Substitutions in a minibinder against Hexamita inflata NADPH oxidoreductase

The binder covers a patch of Hexamita inflata NADPH oxidoreductase made up of a strand, nearby loops and a helix bearing both nonpolar and acidic side chains. Structures and binding changes alike come from computational prediction, and none has been measured at the bench.

Target sequence: MKTLVIVFHPDPKRSHRNSALLDHINKLSNTTIRTISSFDIDVKMEQELILCFERIIFQFPLFWYSVPACGKSYIDQVFTNEFSKCGLGERTTVLKGKHMKMVYTTGGPKSFYTQPMIVTQSWQMFAEYLGMIWEDPFVLYGGQDENLADQYSEQLAT

Starting binder, 84 residues: MTPRELYERIKAGGPLRPASDPFPKDFEEQVKALREELGVEYTPAVESALARLVVAIPRYKAGIIPEAEMEERLADLERAVEAL

A model of the two together, with the target as the first chain:
């Protein structure tokens, strides 16, 4: 499946666990990485890039139980009303049937995150609103072995 | 290589990168590789024009983007290169 991994990080050079995840997927032939670290977005270019892929992955470190600010800004700018839904029902067909996946890392161990649905539920509603197929999230928690990133690359190999 | 020559190659389905290098996974590196083939330095205008040209190719081949719009995107790239 042709996959776009959109990485949200204000300082990508300082993200060790996110870099480890990316290192594991760099071997995949059908995967493209798009890194977003600022608020200055060429909206039409990003929309056209997204349309080239069958699976869209949003990958980020979890900041205060949510996406980094640059990622929220990207979503708000790129997923315009015309791109995300129909004015007369036709716009949603451009994203319909594409897959959405959330991938995130945490600073704290898994035991700190007793309510993971708080992180993912609104994104699942977002994917379903777009007519996209929601894939199970992948999470790398603080203190987990980075070799678990092999499971991430295995999920993308399908 | 000229912008026109690069465009005709990628329109025909040719490789997006120098033949001697591995295909980069990072989109910015893909655009950089194309810019290096043109023999020009980075500017925001060249990067933007290249990016906009590349992402349009699949929809152009599908008949969604007309030839006239592709020619306009190529002209934007030509102007960005000439401004150097």
């Amino acid at each position: 499946m042709k996959t776009l991994v959109i990485v949200f990080h204000p300082d990508p050079k300082r993200s060790h666990r996110n870099s480890a995840l990316l290192d594991h997927i760099n071997k995949l032939s059908n995967t493209t990485i798009r890194t977003i670290s600022s608020f200055d977005i060429d909206v039409k270019m990003e929309q056209e890039l997204i349309l080239c892929f069958e699976r869209i992955i949003f990958q980020f470190p979890l900041f205060w139980y949510s996406v980094p600010a640059c990622g929220k800004s990207y979503i708000d700018q790129v997923f315009t009303n015309e791109f995300s839904k129909c004015g007369l029902g036709e716009r949603t067909t451009v994203l319909k049937g594409k897959h959405m996946k959330m991938v995130y890392t945490t600073g704290g161990p898994k035991s700190f995150y007793t309510q993971p649905m708080i992180v993912t539920q609104s994104w699942q509603m977002f994917a379903e609103y777009l007519g996209m197929i929601w894939e199970d999230p992948f999470v790398l928690y603080g203190g987990q072995d980075e070799n678990l990133a092999d499971q991430y690359s295995e999920q993308l190999a399908t | 290589m000229t912008p026109r020559e690069l465009y005709e190659r990628i329109k025909a389905g040719g490789p997006l990168r120098p033949a001697s290098d591995p295909f980069p996974k990072d989109f910015e590196e893909q655009v950089k590789a194309l810019r290096e083939e043109l023999g020009v330095e980075y500017t925001p205008a060249v990067e933007s024009a290249l990016a906009r040209l590349v992402v349009a190719i699949p929809r152009y081949k599908a008949g969604i983007i007309p030839e006239a719009e592709m020619e306009e995107r190529l002209a934007d790239l030509e102007r960005a290169v000439e401004a150097l």

At the start, binder Lys25 and Phe27 form backbone hydrogen bonds with Ile33 in the target strand, while binder helix 3 lies along the target from Asp42 to Cys52. Each design is built on the current lead and compared with it, beginning with the starting binder.

Design 1 combines E28Q and R73F. Binder Glu28 in helix 2 forms a salt bridge with target Arg34, and binder Arg73 in helix 4 forms one with target Glu48. Predicted binding is greatly reduced, and no reliable pose emerges. Losing the charge pairs is a plausible cause, though their contributions cannot be separated.

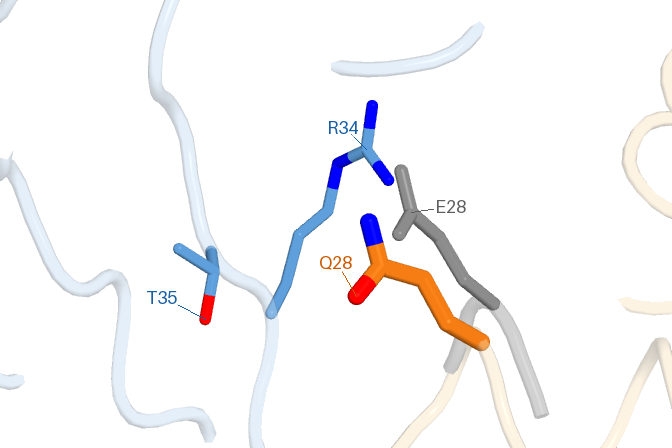
E28Q near target Arg34 and Thr35, with the old side chain gray, the new one orange and target residues blue. The close-ups each come from a single predicted structure, whose polar contacts are dashed; the text goes by what most predictions agree on, which may be fewer bonds.

Design 2 makes E28N and P58M, replacing the same glutamate and a helix 3 proline that rests against target Cys52. It is predicted to bind better and becomes the current lead. Binder Asn28 hydrogen bonds to target Arg34 and the Thr35 backbone, while binder Met58 only grazes target Leu49 and Cys52. The short amide may suit the strand, but either substitution could supply the gain.

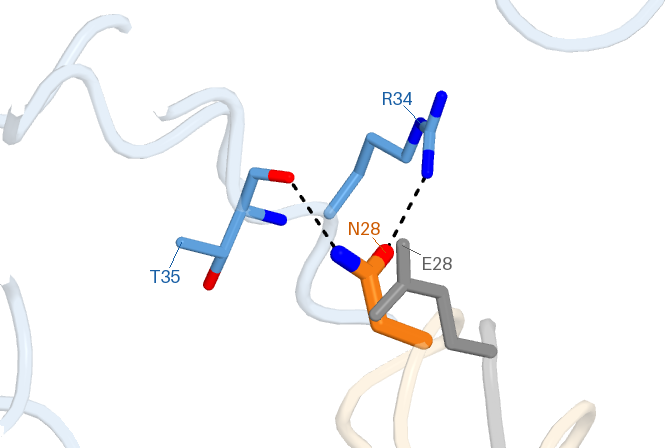
E28N beside target Arg34 and Thr35.

Design 3 pairs I64M with M70A. Binder Ile64, in a loop, just reaches target Leu51, and binder Met70 in helix 4 has no persistent target contact. Predicted binding is improved, and both substitutions carry forward. Met64 now packs against target Leu51, binder Met58 settles onto target Leu49 and Phe53, and Ala70 stays out of contact. Fuller coverage of this nonpolar patch probably helps.

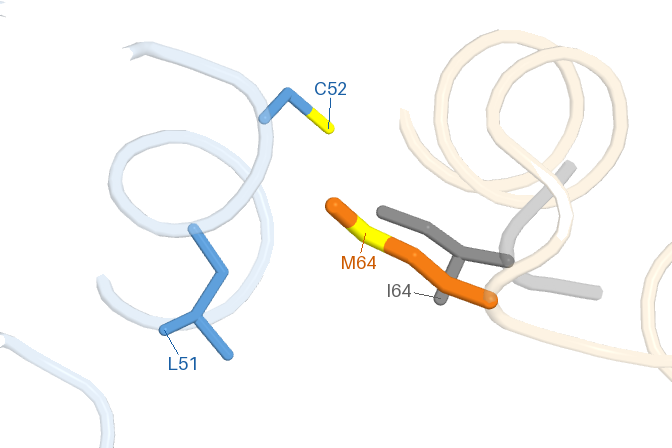
I64M beside target Leu51 and Cys52.

Design 4 introduces R59Y and M64S. Binder Arg59 in helix 3 lies against target Glu48 and Cys52, forming a salt bridge with the former, while binder Met64 covers target Leu51. The pair is expected to reduce affinity sharply. Tyr59 keeps the packing without the charge, and Ser64 loses touch with the target. Both losses may contribute.

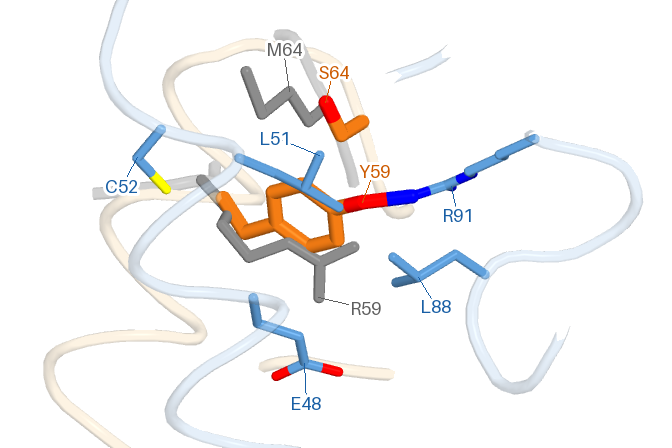
R59Y and M64S with target Glu48, Leu51 and Cys52.

Design 5 is F27Y alone. Besides its backbone bond, binder Phe27 in helix 2 packs against target Arg34 and Met45. The design is predicted to bind far worse. Tyr27 trades target Met45 for Thr32, and binder Lys25 loses its hydrogen bonds to target Leu28 and Ile33. Accommodating the added hydroxyl may displace the neighboring binder loop.

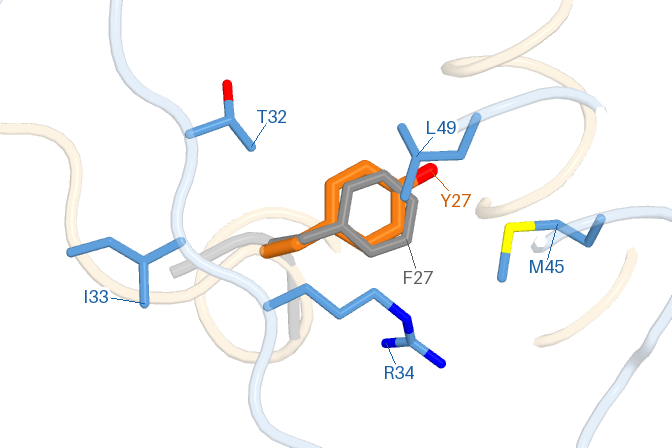
F27Y among target Thr32, Ile33, Arg34, Met45 and Leu49.

Design 6 makes F27A and A51L, changing that same phenylalanine and a helix 3 alanine that skims target Met45. It underperforms heavily in silico. Binder Leu51 does pack against Met45, but Ala27 retains only its backbone bond, and binder Lys25 again loses its hydrogen bonds. Bulk at position 27 may support the loop, although A51L could share the blame.

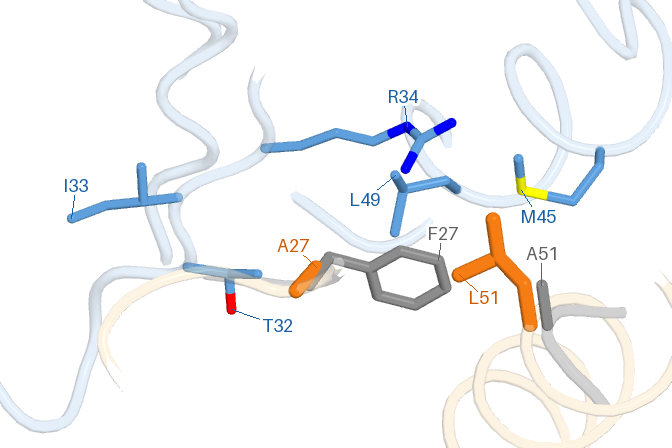
F27A and A51L with target Ile33, Arg34, Met45 and Leu49.

Design 7 carries only R59H, at the arginine that pairs with target Glu48 and touches Cys52. The substitution is predicted to impair binding. His59 still touches both and hydrogen bonds to the Glu48 backbone, but the salt bridge is gone, and binder Met58 slips off target Leu49 and Phe53. Together with design 4, this suggests that a long, positive side chain suits the site.

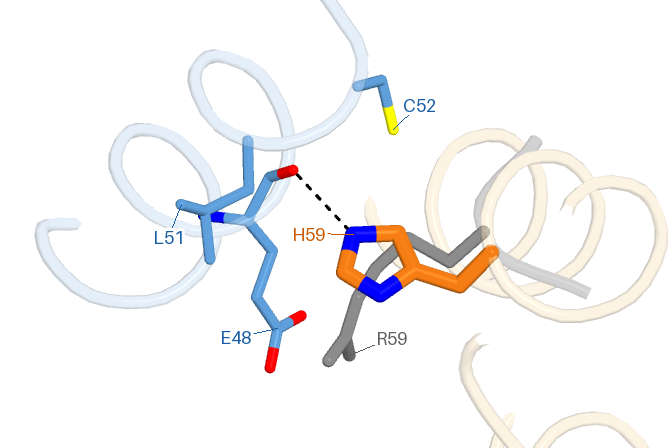
R59H beside target Glu48, Leu51 and Cys52.

Design 8 combines K25E and N28D. Binder Lys25 touches target Asn26 and hydrogen bonds to the backbones of Leu28 and Ile33, while binder Asn28 bonds to target Arg34 and Thr35. Predicted binding is strongly reduced, and the binder cannot be placed with confidence. New acids on either side of binder Asp26 might disrupt this segment through repulsion, but there are no contacts to check.

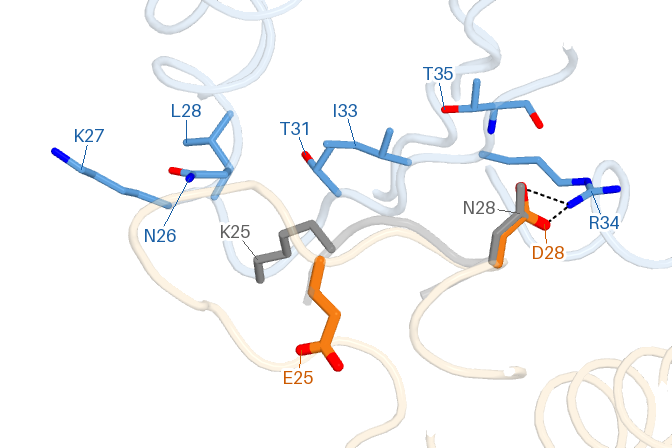
K25E and N28D with target Asn26, Leu28, Ile33, Arg34 and Thr35.

Design 9 brings N28W and V55I. Binder Asn28 bonds to the target strand, and binder Val55 in helix 3 sits among target Met45, Glu48 and Leu49. The design is predicted to bind much worse. Trp28 lies against target Arg34 and Met45 without hydrogen bonding, Ile55 loses Met45, and binder Phe27 moves from Arg34 and Met45 to Leu49. The added bulk probably crowds the center of the interface.

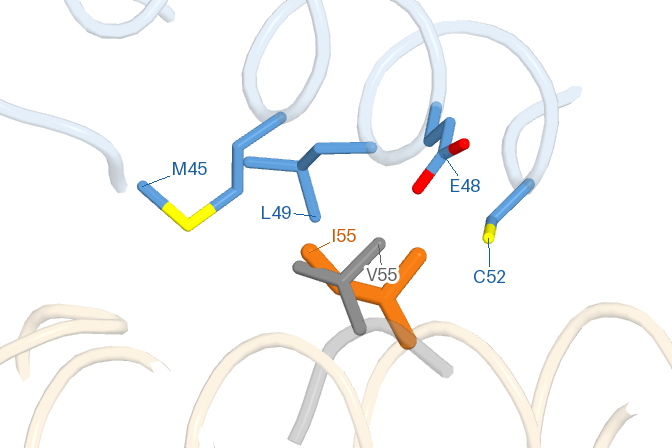
V55I among target Met45, Glu48, Leu49 and Cys52.

Design 10 makes D26F and V55F. Binder Asp26, in the loop, touches target Ile33 and hydrogen bonds to Thr35, while binder Val55 nestles against the target helix. These substitutions are predicted to impair binding severely, leaving no dependable pose. A ring may not fit in the valine's space, and the loop may also miss its small polar residue.

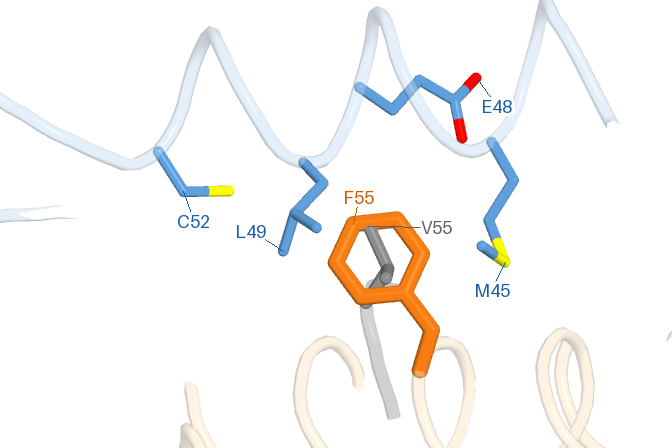
V55F among target Met45, Glu48, Leu49 and Cys52.

Design 11 joins K25D with M64L. Binder Lys25 holds the target backbone at Leu28 and Ile33, and binder Met64 rests on target Leu51. Predicted binding is reduced by a wide margin. Asp25 merely brushes target Asn26, Leu64 hardly reaches Leu51, and binder Phe27 and Met58 both lose packing. The interface appears to loosen at both ends.

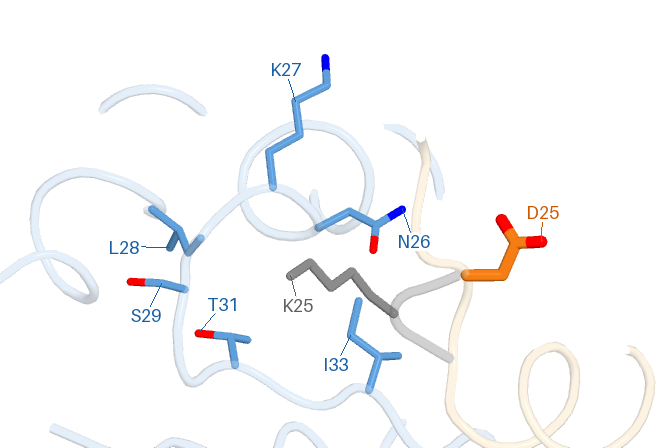
K25D near target Asn26, Leu28 and Ile33.

Design 12 contains K25L and R52N. The binder lysine bonds to the target backbone, while binder Arg52 in helix 3 forms a salt bridge with target Asp42 and lies against Met45. The pair is expected to reduce affinity greatly. Leu25 makes no lasting contact, and Asn52 keeps Met45 but offers Asp42 only a hydrogen bond. Release of the loop, loss of the charge pair or both could be responsible.

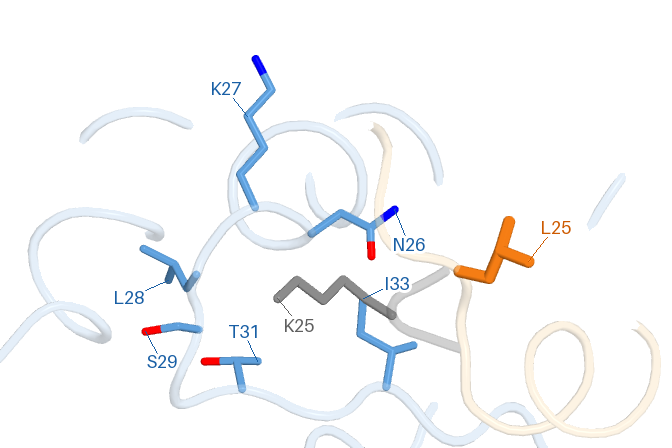
K25L near target Asn26, Leu28 and Ile33.

Design 13 makes R52M and M58S. Binder Arg52 pairs with target Asp42, and binder Met58 covers target Leu49, Cys52 and Phe53. In silico, the design underperforms the current lead substantially. Met52 packs against target Lys44 and Met45, while Ser58 makes only glancing contacts. Binder Ser48 gains a hydrogen bond to Asp42, apparently too little to offset the lost salt bridge and nonpolar packing.

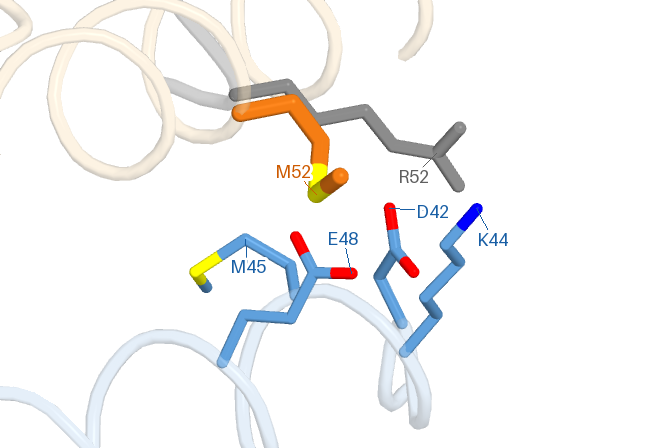
R52M with target Asp42, Lys44, Met45 and Glu48.

Design 14 is P15I, at a binder loop proline with no persistent target contact. It is expected to enhance affinity and becomes the current lead. Ile15 also stays off the target, so its own contacts do not explain the gain. Elsewhere, binder Phe23 now packs against target Lys2 and Phe53, and the backbone of binder Pro24 bonds to target Thr32, while binder Asp26 loses its hold on the strand. Replacing the rigid proline may let the loop settle differently.

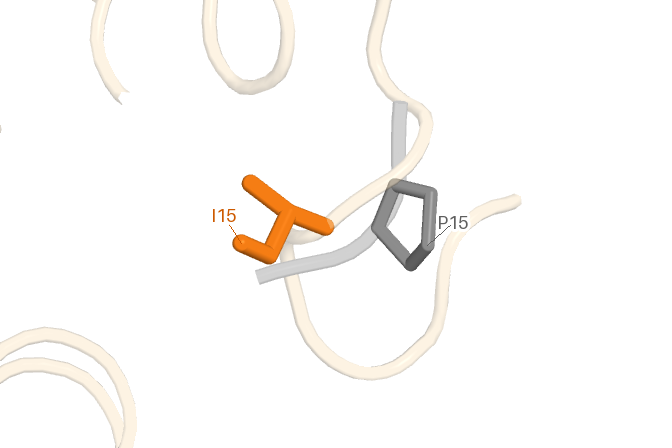
P15I, with the old binder laid onto the new pose and no target residue near enough to draw.

Design 15 combines D26N and F27L. Binder Asp26 now only grazes target Ile33, while binder Phe27 packs against target Arg34, Met45 and Leu49. Predicted binding is essentially unchanged, and the current lead stays. Binder Asn26 packs against Ile33, and Leu27 keeps the backbone bond and the Arg34 and Leu49 contacts, though binder Asn28 loses its bond to Arg34. Leucine seems an adequate nonpolar substitute in this pairing.

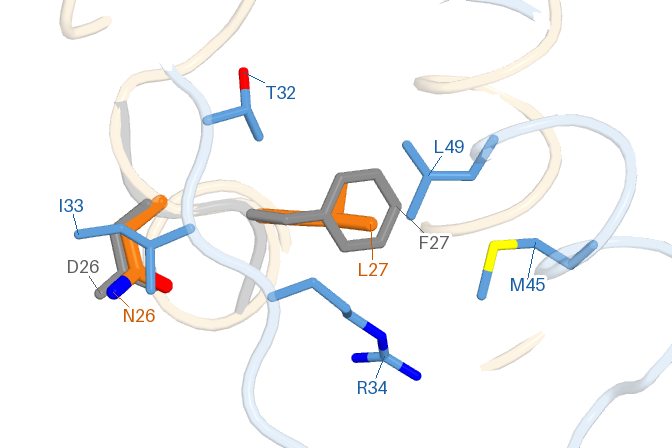
F27L and D26N with target Ile33, Arg34, Met45 and Leu49.

Design 16 changes the same binder aspartate and phenylalanine through D26S and F27L. It is predicted to bind far worse, with no trustworthy pose. Only position 26 differs from design 15, so the drop traces to serine in place of asparagine, at least alongside Leu27. Aspartate or asparagine may support a loop shape that serine does not.

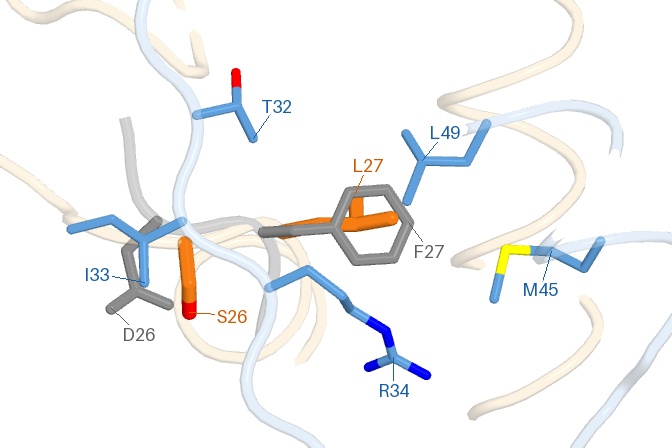
F27L and D26S laid onto the earlier design's pose, with target Ile33, Arg34, Met45 and Leu49.

Design 17 introduces K25M and R52Y. Binder Lys25 bonds to the backbones of target Leu28 and Ile33, and binder Arg52 engages target Asp42 and Met45. Predicted binding is reduced, and the pose shifts. Tyr52 hydrogen bonds to Asp42 and the Met45 backbone and also packs against target Lys44, but Met25 has no stable contact, and binder Phe23 and Pro24 lose the contacts gained in design 14. The tyrosine's interactions may fail to make up for a displaced loop and a missing salt bridge.

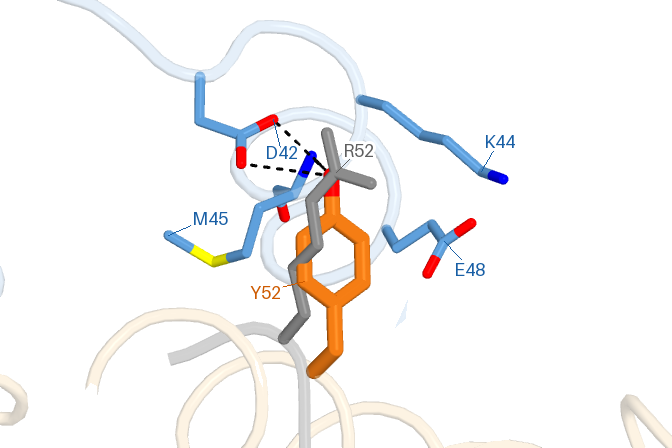
R52Y with target Asp42, Lys44, Met45 and Glu48.

The best overall is design 14, carrying P15I, E28N, P58M, I64M and M70A. It is predicted to bind far better than the starting binder, with a confidently modelled interface.

Final sequence: MTPRELYERIKAGGILRPASDPFPKDFNEQVKALREELGVEYTPAVESALARLVVAIMRYKAGMIPEAEAEERLADLERAVEAL

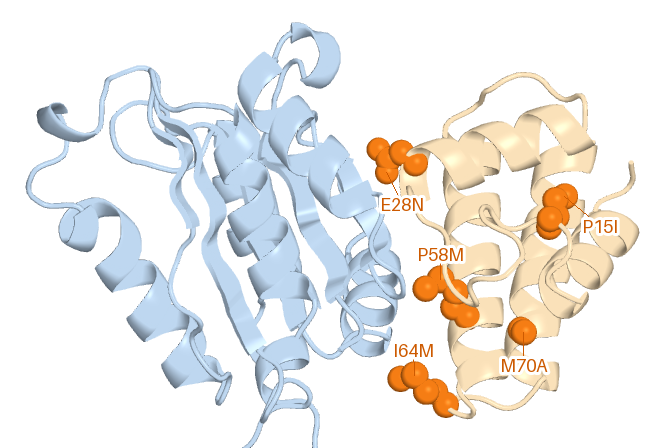
The whole final complex, with the target pale blue, the binder pale orange and side chains that differ from the start as orange spheres.

Along the target strand, the predictions favor a binder that pairs with the Ile33 backbone through positions 25 and 27. On the binder, this goes with lysine at 25, aspartate at 26, phenylalanine at 27 and asparagine at 28, with Asn26 and Leu27 tolerated together. Every design replacing Lys25 fares worse, though each carries another substitution. Isoleucine at 15 is favored over proline, perhaps because it helps binder Phe23 and Pro24 reach the target.

Along the target helix, the predictions favor binder arginines at 52 and 59 facing target Asp42 and Glu48, a compact valine at 55 against target Met45 and Leu49, and methionines at 58 and 64 over target Leu49, Leu51, Cys52 and Phe53. The clearest things to avoid in the binder are tyrosine at 27, histidine at 59 and serine at 26 beside Leu27. Paired substitutions also argue, less directly, against alanine at 27, extra bulk at 28 and 55, neutral residues at 52, and serine in place of either methionine.